Interviewer: A single tryptophan sits among the prolines, valines and tyrosines of this site, on an SH3b domain-containing protein from Alphaproteobacteria. Our binder is a 92-residue miniprotein.

Target: MRRLFATLLAVITLAPQTGHATADGPDAWRVTGVASDDVLNVRVGPGTAYFVIDALPHDARGVQMDICVPTVTRDQYFALGPADQAALNAYTPWCLVEWQGVQRGWVNRRFLTEDMD

Starting binder: DLEELFKLAQEIAKELQEEMKLEVVNAGFKKIGKGKYEIDIFYRKSPNTVVAVPLRFDEKDEKESILEKLKEKIKKVEKSKDFLKAFLEFFQ

Predicted starting complex, target first:
């Protein structure tokens, strides 16, 4: 039986529910870590094995984040053994996003940051 | 045929929402081999909790067969209430 991951303590610490949005409306998140001559691939599922179905500009703003996976509750996390906790902590979540009023798909959480301005 | 898979996934997601009263947030899919695919249903249990239910299918399988198998798997997960186990198995 394969071991499952415990990245969600790190994700919970990083506010996997978008934390407190500091801006009203659609400017809650923005794309980060993408070169100006590149795009952020948007996928039909949470991982690189899923088909790319859309793209966001490298400087996209007003990104709404619905949910990120893997996500477990605090109680669930602490019920896991150390190996499962470590595996989850090493996994970077994928988040389901909406942009310009349209659900776009999944992006890796590392490419999203709070849109403070 | 990527468009056909996307349309199939959207139809399945819609029918699962209606027939099982689920909040399906996404129906993902990927190719796992020649003529073989996986559909992954993500549905919400609470604001912070999503259940992932995968099903592997052959490109020749009919939508109704895929839908019925997904319903069976979802019913099992809902009966067991072991949402963490189902979720963790998805990410292995």
């Amino acid at each position: 039986m394969r071991r499952l991951f415990a990245t969600l303590l790190a994700v919970i610490t990083l506010a996997p529910q978008t934390g407190h949005a500091t801006a009203d409306g659609p400017d809650a998140w923005r794309v980060t870590g993408v070169a100006s001559d590149d795009v952020l691939n948007v996928r039909v599922g949470p991982g690189t094995a899923y088909f790319v179905i859309d793209a966001l500009p490298h400087d996209a703003r007003g990104v709404q984040m619905d949910i990120c996976v893997p996500t477990v509750t605090r109680d669930q996390y602490f019920a896991l053994g150390p190996a499962d906790q470590a595996a989850l902590n090493a996994y970077t979540p994928w988040c389901l996003v909406e942009w310009q009023g349209v659900q776009r798909g999944w992006v890796n959480r590392r490419f999203l940051t709070e849109d403070m301005d | 045929d990527l468009e056909e898979l996307f349309k199939l996934a959207q139809e399945i997601a819609k029918e699962l929402q209606e027939e099982m009263k689920l909040e399906v947030v996404n129906a993902g899919f990927k190719k796992i081999g020649k003529g073989k695919y996986e559909i992954d249903i993500f549905y919400r249990k609470s604001p912070n909790t999503v259940v992932a239910v995968p099903l592997r299918f052959d490109e020749k399988d009919e939508k109704e067969s895929i839908l019925e198998k997904l319903k069976e798997k979802i019913k099992k997960v809902e009966k067991s209430k072991d949402f963490l186990k189902a979720f963790l198995e998805f990410f292995q």

How do they meet?

Designer: The binder's strands lie against the target's Tyr50, Phe51 and that tryptophan, Trp106, while its third helix covers the stretch from Val69 to Val72. Every structure and binding verdict here comes from computation, not experiment. Each mutant is compared with the parent, the best design so far.

Interviewer: Binder Phe91, in the third helix, packs against target Val69, Pro70 and Tyr91. Does F91Y damage the interface?

Designer: No, binding likely holds. The binder shifts, but tyrosine keeps all three partners, presumably because the ring is preserved. The parent stays.

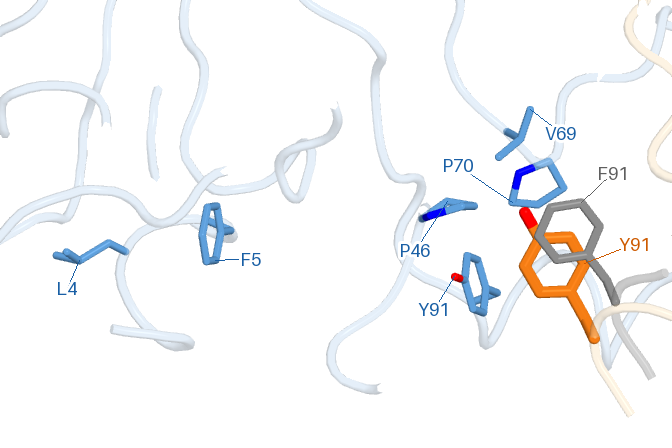
F91Y near target Val69, Pro70 and Tyr91, with the old side chain gray, the new one orange and target residues blue. In every panel, a dashed line is a polar contact in that particular model; the text follows the consensus of the predictions, so the two can differ.

Interviewer: Binder Lys31, on the first strand, only grazes target Phe51. Should K31Q keep, gain or lose binding?

Designer: It likely keeps it. Glutamine is just as peripheral, so the charge seems unimportant. We don't adopt it.

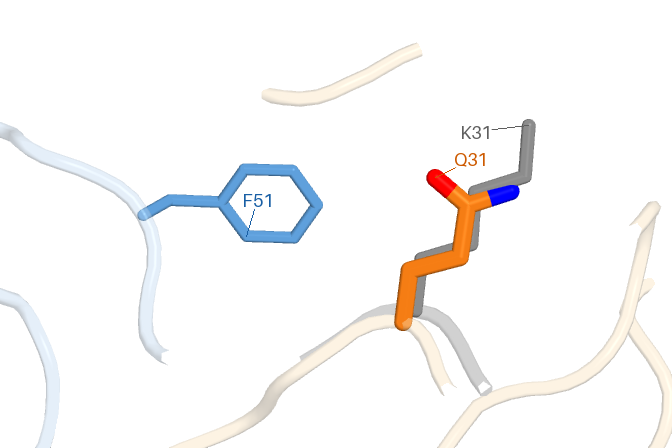
K31Q beside target Phe51.

Interviewer: Binder Phe42, on the second strand, rests on target Pro46 and Trp106. Is F42L an improvement?

Designer: No, it's predicted to be a large step backward. Leucine reaches both partners, but the binder moves. Despite some new contacts, its first strand loses packing on target Leu96 and Val44 and a hydrogen bond to Trp106. The flat ring probably helps seat the sheet.

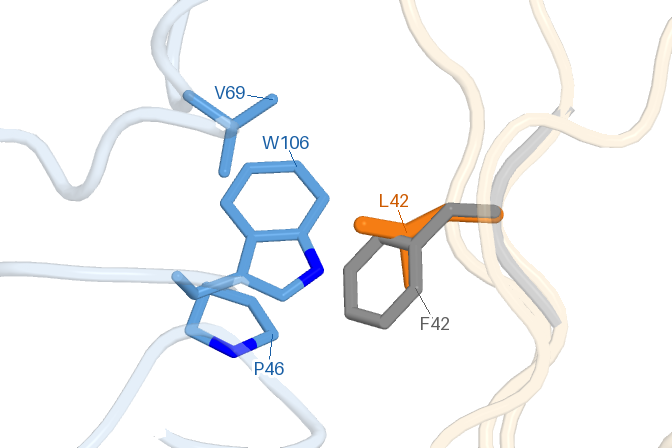
F42L near target Pro46, Val69 and Trp106, with the old binder laid onto the new pose.

Interviewer: Binder Ala27, on the first strand, brushes target Val44. Does A27R hurt?

Designer: Yes, binding likely suffers. Arginine merely skims target Gln103, and the shifted strand loses its packing on Leu96 and part of that on Val44. The long, charged side chain may be hard to accommodate.

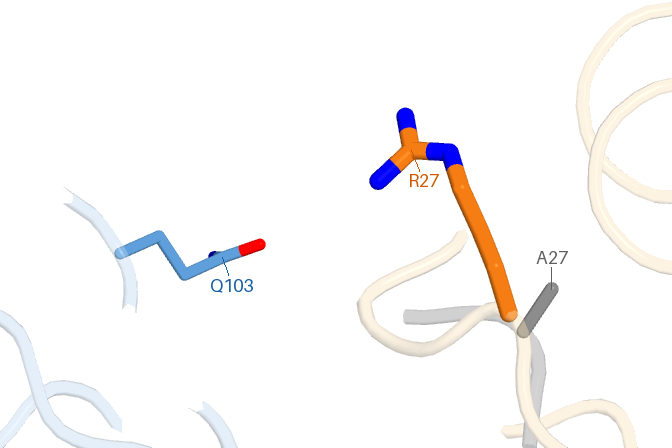
A27R beside target Gln103.

Interviewer: What's expected of L2A+D40S+L84P+L88F? Binder Leu2 packs on target Phe51, and Asp40 hydrogen-bonds to Tyr50. In the third helix, Leu84 covers target Val72, Gln76 and Leu80, while Leu88 grazes target Leu80 and Leu88.

Designer: It's likely to lose a great deal of binding. Ala2 retains its partner and Phe88 reaches target Asp84, but Ser40 drops the hydrogen bond and Pro84 has no stable contact. Proline may also distort the helix, though no replacement can be blamed alone.

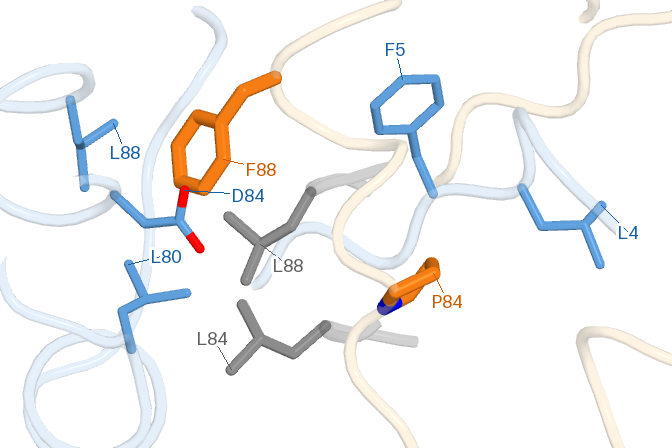
L88F and L84P near target Leu80, Asp84 and Leu88, with the old binder laid onto the new pose.

Interviewer: Binder Lys30 lies on target Ala49 and Tyr50, and Phe87 on Val69, Pro70 and Val72. With Asp40 and Phe91 also replaced, is K30Y+D40V+F87W+F91W an improvement?

Designer: No, the prediction is far worse. Tyr30 keeps its partners, but Val40 cannot hydrogen-bond to Tyr50. Trp87 retains only target Pro70, and Trp91 only target Tyr91. Excess bulk and the missing bond are both plausible causes.

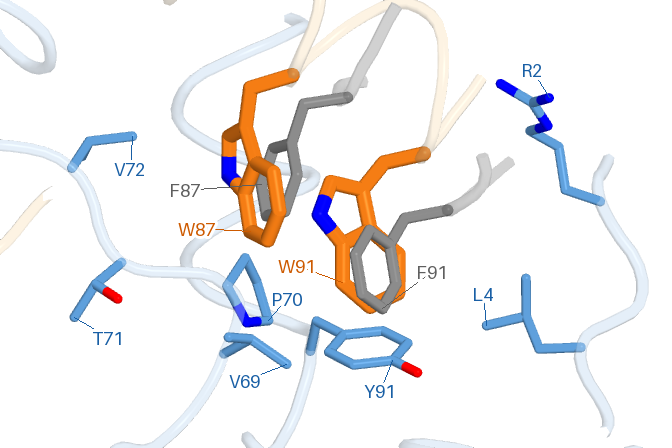
F87W and F91W near target Val69, Pro70, Val72 and Tyr91.

Interviewer: Does L88I, at that lightly touching helix position, damage the interface?

Designer: No, binding likely holds. Isoleucine packs against target Leu80, Asp84 and Leu88, yet the closer contact brings no evident advantage. The parent stays.

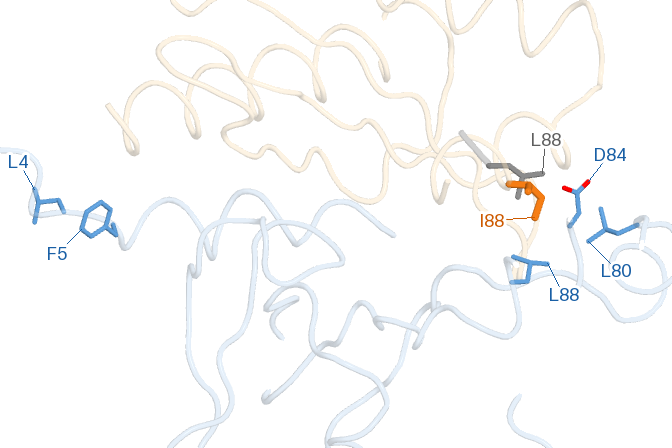
L88I among target Leu80, Asp84 and Leu88.

Interviewer: L2I+K30W+L84Q+F87S replaces the binder's contacts with Phe51 and Tyr50, plus the two helix residues covering Val72. Keep, gain or lose?

Designer: A heavy loss is likely. Ile2 and Trp30 keep their partners. Gln84 hydrogen-bonds to target Gln76 but leaves Val72 and Leu80, and Ser87 makes no lasting contact. I suspect polar side chains suit this greasy patch poorly, but the replacements aren't separated.

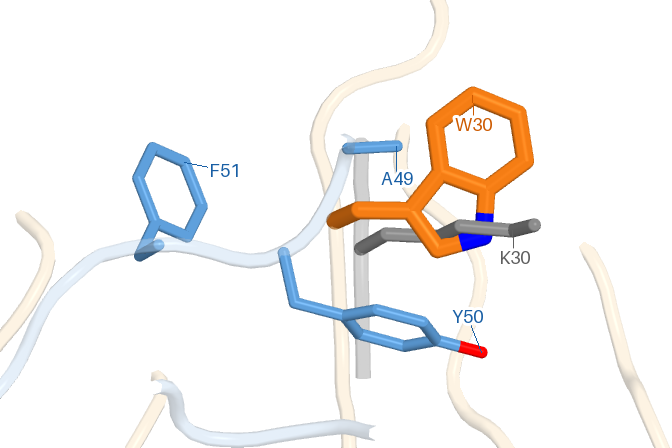
K30W beside target Ala49, Tyr50 and Phe51.

Interviewer: Is K30M alone, over target Ala49 and Tyr50, an improvement?

Designer: No, it's predicted to be on par, so we leave it. Methionine packs on the same pair, and a shift brings binder Leu5 onto Phe51. Lysine's hydrocarbon stem probably matters more than its charge.

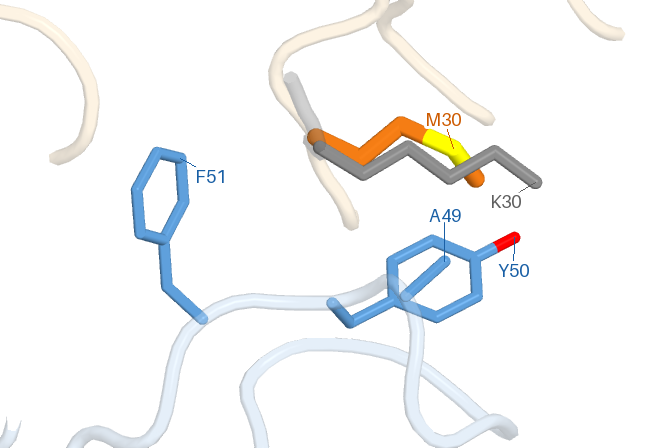
K30M beside target Ala49, Tyr50 and Phe51.

Interviewer: Does F87I, replacing the ring on target Val69, Pro70 and Val72, damage the interface?

Designer: No, it likely benefits binding, and this mutant becomes the parent. Isoleucine packs only on Pro70, while binder Val50 picks up Val69. A compact hydrophobe may let the surfaces settle together, though the contacts don't fully explain the gain.

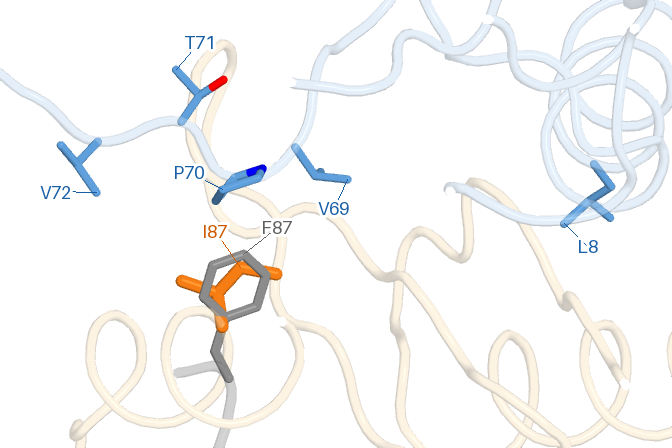
F87I near target Val69, Pro70, Thr71 and Val72.

Interviewer: Binder Phe91 now touches target Pro46 as well as Val69, Pro70 and Tyr91. What's expected of F91A?

Designer: It's likely to lose binding. Alanine holds only Pro70, and the binder shifts. A methyl group seems too small to span this patch.

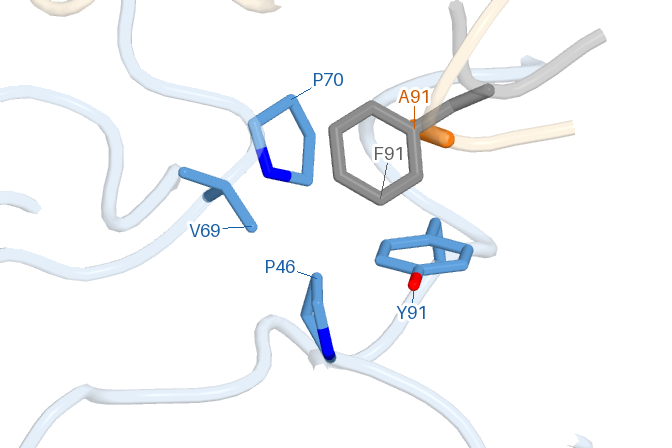
F91A near target Pro46, Val69, Pro70 and Tyr91.

Interviewer: Is F91R, replacing that same ring, an improvement?

Designer: No, it's a predicted step backward. Arginine packs only on target Tyr91. It has length, but a flexible, charged chain probably covers valine and proline poorly.

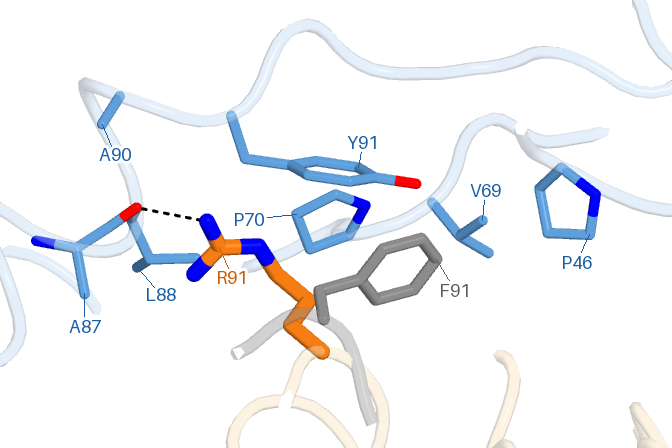
F91R near target Pro46, Val69, Pro70 and Tyr91.

Interviewer: And does F91Y damage that patch in the Ile87 parent?

Designer: No, it likely benefits binding, and we carry it forward. Tyrosine packs on target Val69, Pro70 and Tyr91, and its backbone hydrogen-bonds to that target tyrosine. Binder Ile87 gains Val72 and binder Leu88 packs more fully, although Phe42 leaves Trp106. This replacement was neutral earlier, so its value apparently depends on the neighbouring residue at 87.

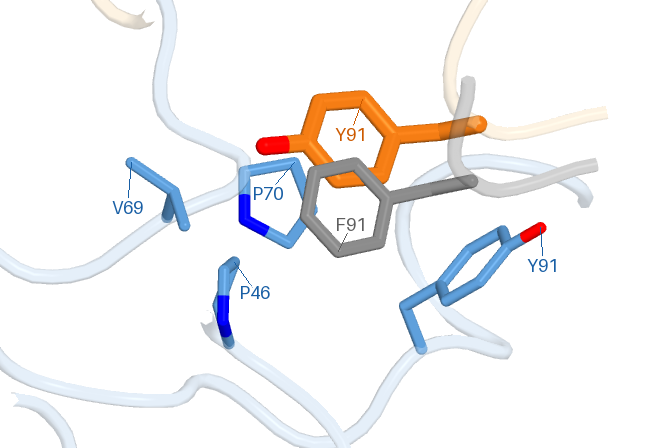
F91Y near target Pro46, Val69, Pro70 and Tyr91.

Interviewer: Binder Asn48, in a loop, skims target Ile67, Thr71 and Val72. Should N48E keep, gain or lose binding?

Designer: It likely keeps it. Glutamate packs on target Thr73 and bonds through its backbone to Thr71, which doesn't require that particular side chain. The parent stays.

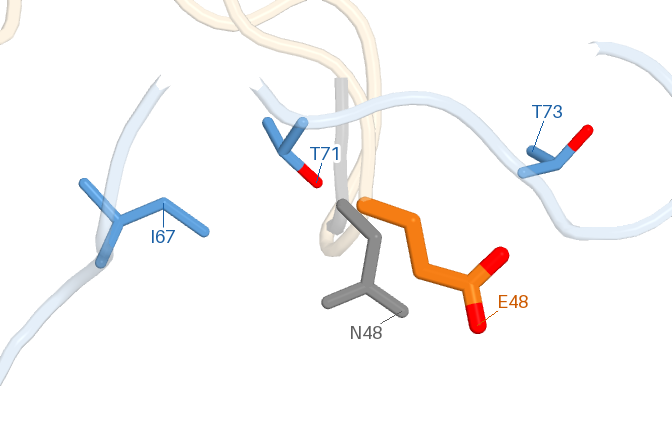
N48E near target Ile67, Thr71 and Thr73.

Interviewer: Is L5Y+E11K+Q17G+E23H an improvement? Binder Leu5 brushes target Phe51, while Glu11 and Gln17 in the same helix and Glu23 in a loop have no steady partner.

Designer: No, it's predicted to be a step backward. None of the new residues holds a target contact, so the interface explains little. Glycine might loosen the first helix, but that's a guess.

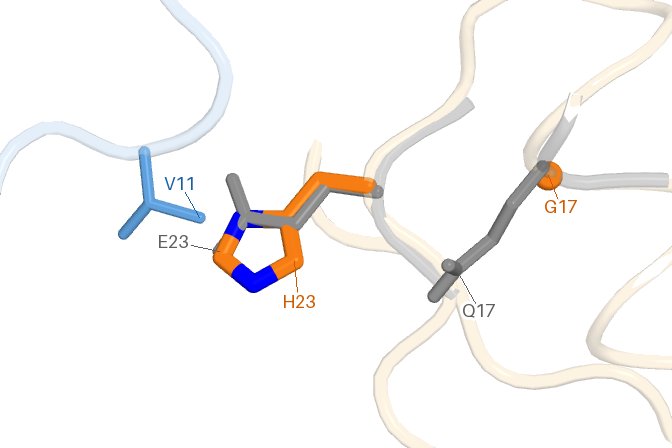
E23H and Q17G with target Val11, the old binder laid onto the new pose.

Interviewer: Does L2V+G28A+D82N+L88V damage the interface? Binder Leu2 sits on target Phe51, Gly28 grazes Val44 and Tyr50, Asp82 has no steady partner, and Leu88 now packs on target Leu80, Asp84 and Leu88.

Designer: No, it likely benefits binding, and it becomes the parent. Both valines keep their partners, Asn82 stays out of contact, and Ala28 packs on Tyr50. Binder Asn48 forms a backbone-to-backbone hydrogen bond with target Val72, and Thr49 bonds to Gln76. Binder Leu84 leaves Val72, and Tyr91 loses its backbone bond. The overall fit may be snugger, but no single replacement earns the credit.

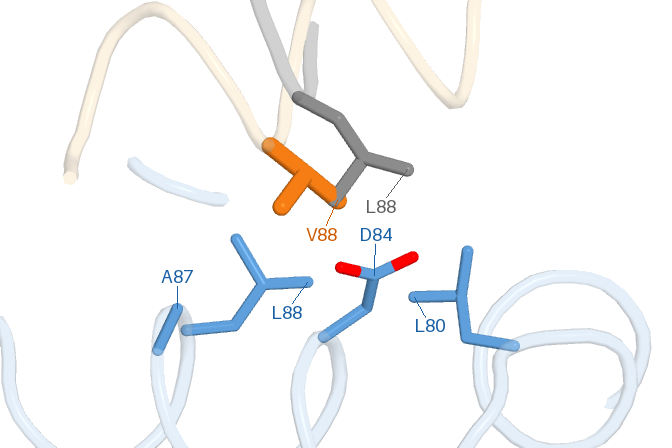
L88V among target Leu80, Asp84, Ala87 and Leu88.

Interviewer: Which design is best overall?

Designer: That last mutant, which carries L2V+G28A+D82N+F87I+L88V+F91Y. Its modelled interface is confident, and it's predicted to bind far better than the start.

Final binder: DVEELFKLAQEIAKELQEEMKLEVVNAAFKKIGKGKYEIDIFYRKSPNTVVAVPLRFDEKDEKESILEKLKEKIKKVEKSKNFLKAIVEFYQ

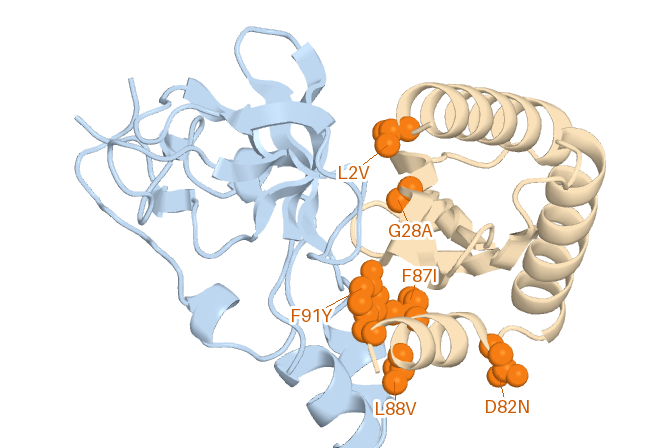
The final complex, with the target pale blue, the binder pale orange and side chains that differ from the start as orange spheres.

Interviewer: So what does this target want from a binder?

Designer: Along the binder's third helix, the predictions favor hydrophobes of the right size: leucine at 84, isoleucine at 87, an aliphatic residue at 88, and a ring at 91, preferably tyrosine alongside Ile87, over target Val69, Pro70 and Tyr91.

On the binder's sheet, they favor Phe42 against target Pro46, small residues at 27 and 28, and lysine or methionine at 30. The best design also keeps Phe29 on target Val44 and Phe51, hydrogen bonds from Asn26 to Trp106 and from Asp40 to Tyr50, and a salt bridge from Arg44 to Asp66. Binder residues 48 to 50 hydrogen-bond to target Thr71, Val72 and Gln76.

They argue against leucine at binder position 42, arginine at 27, and alanine or arginine at 91. Less certainly, since these came in groups, they disfavor losing Asp40, proline or polar residues on the third helix's contact face, and tryptophans at 87 and 91.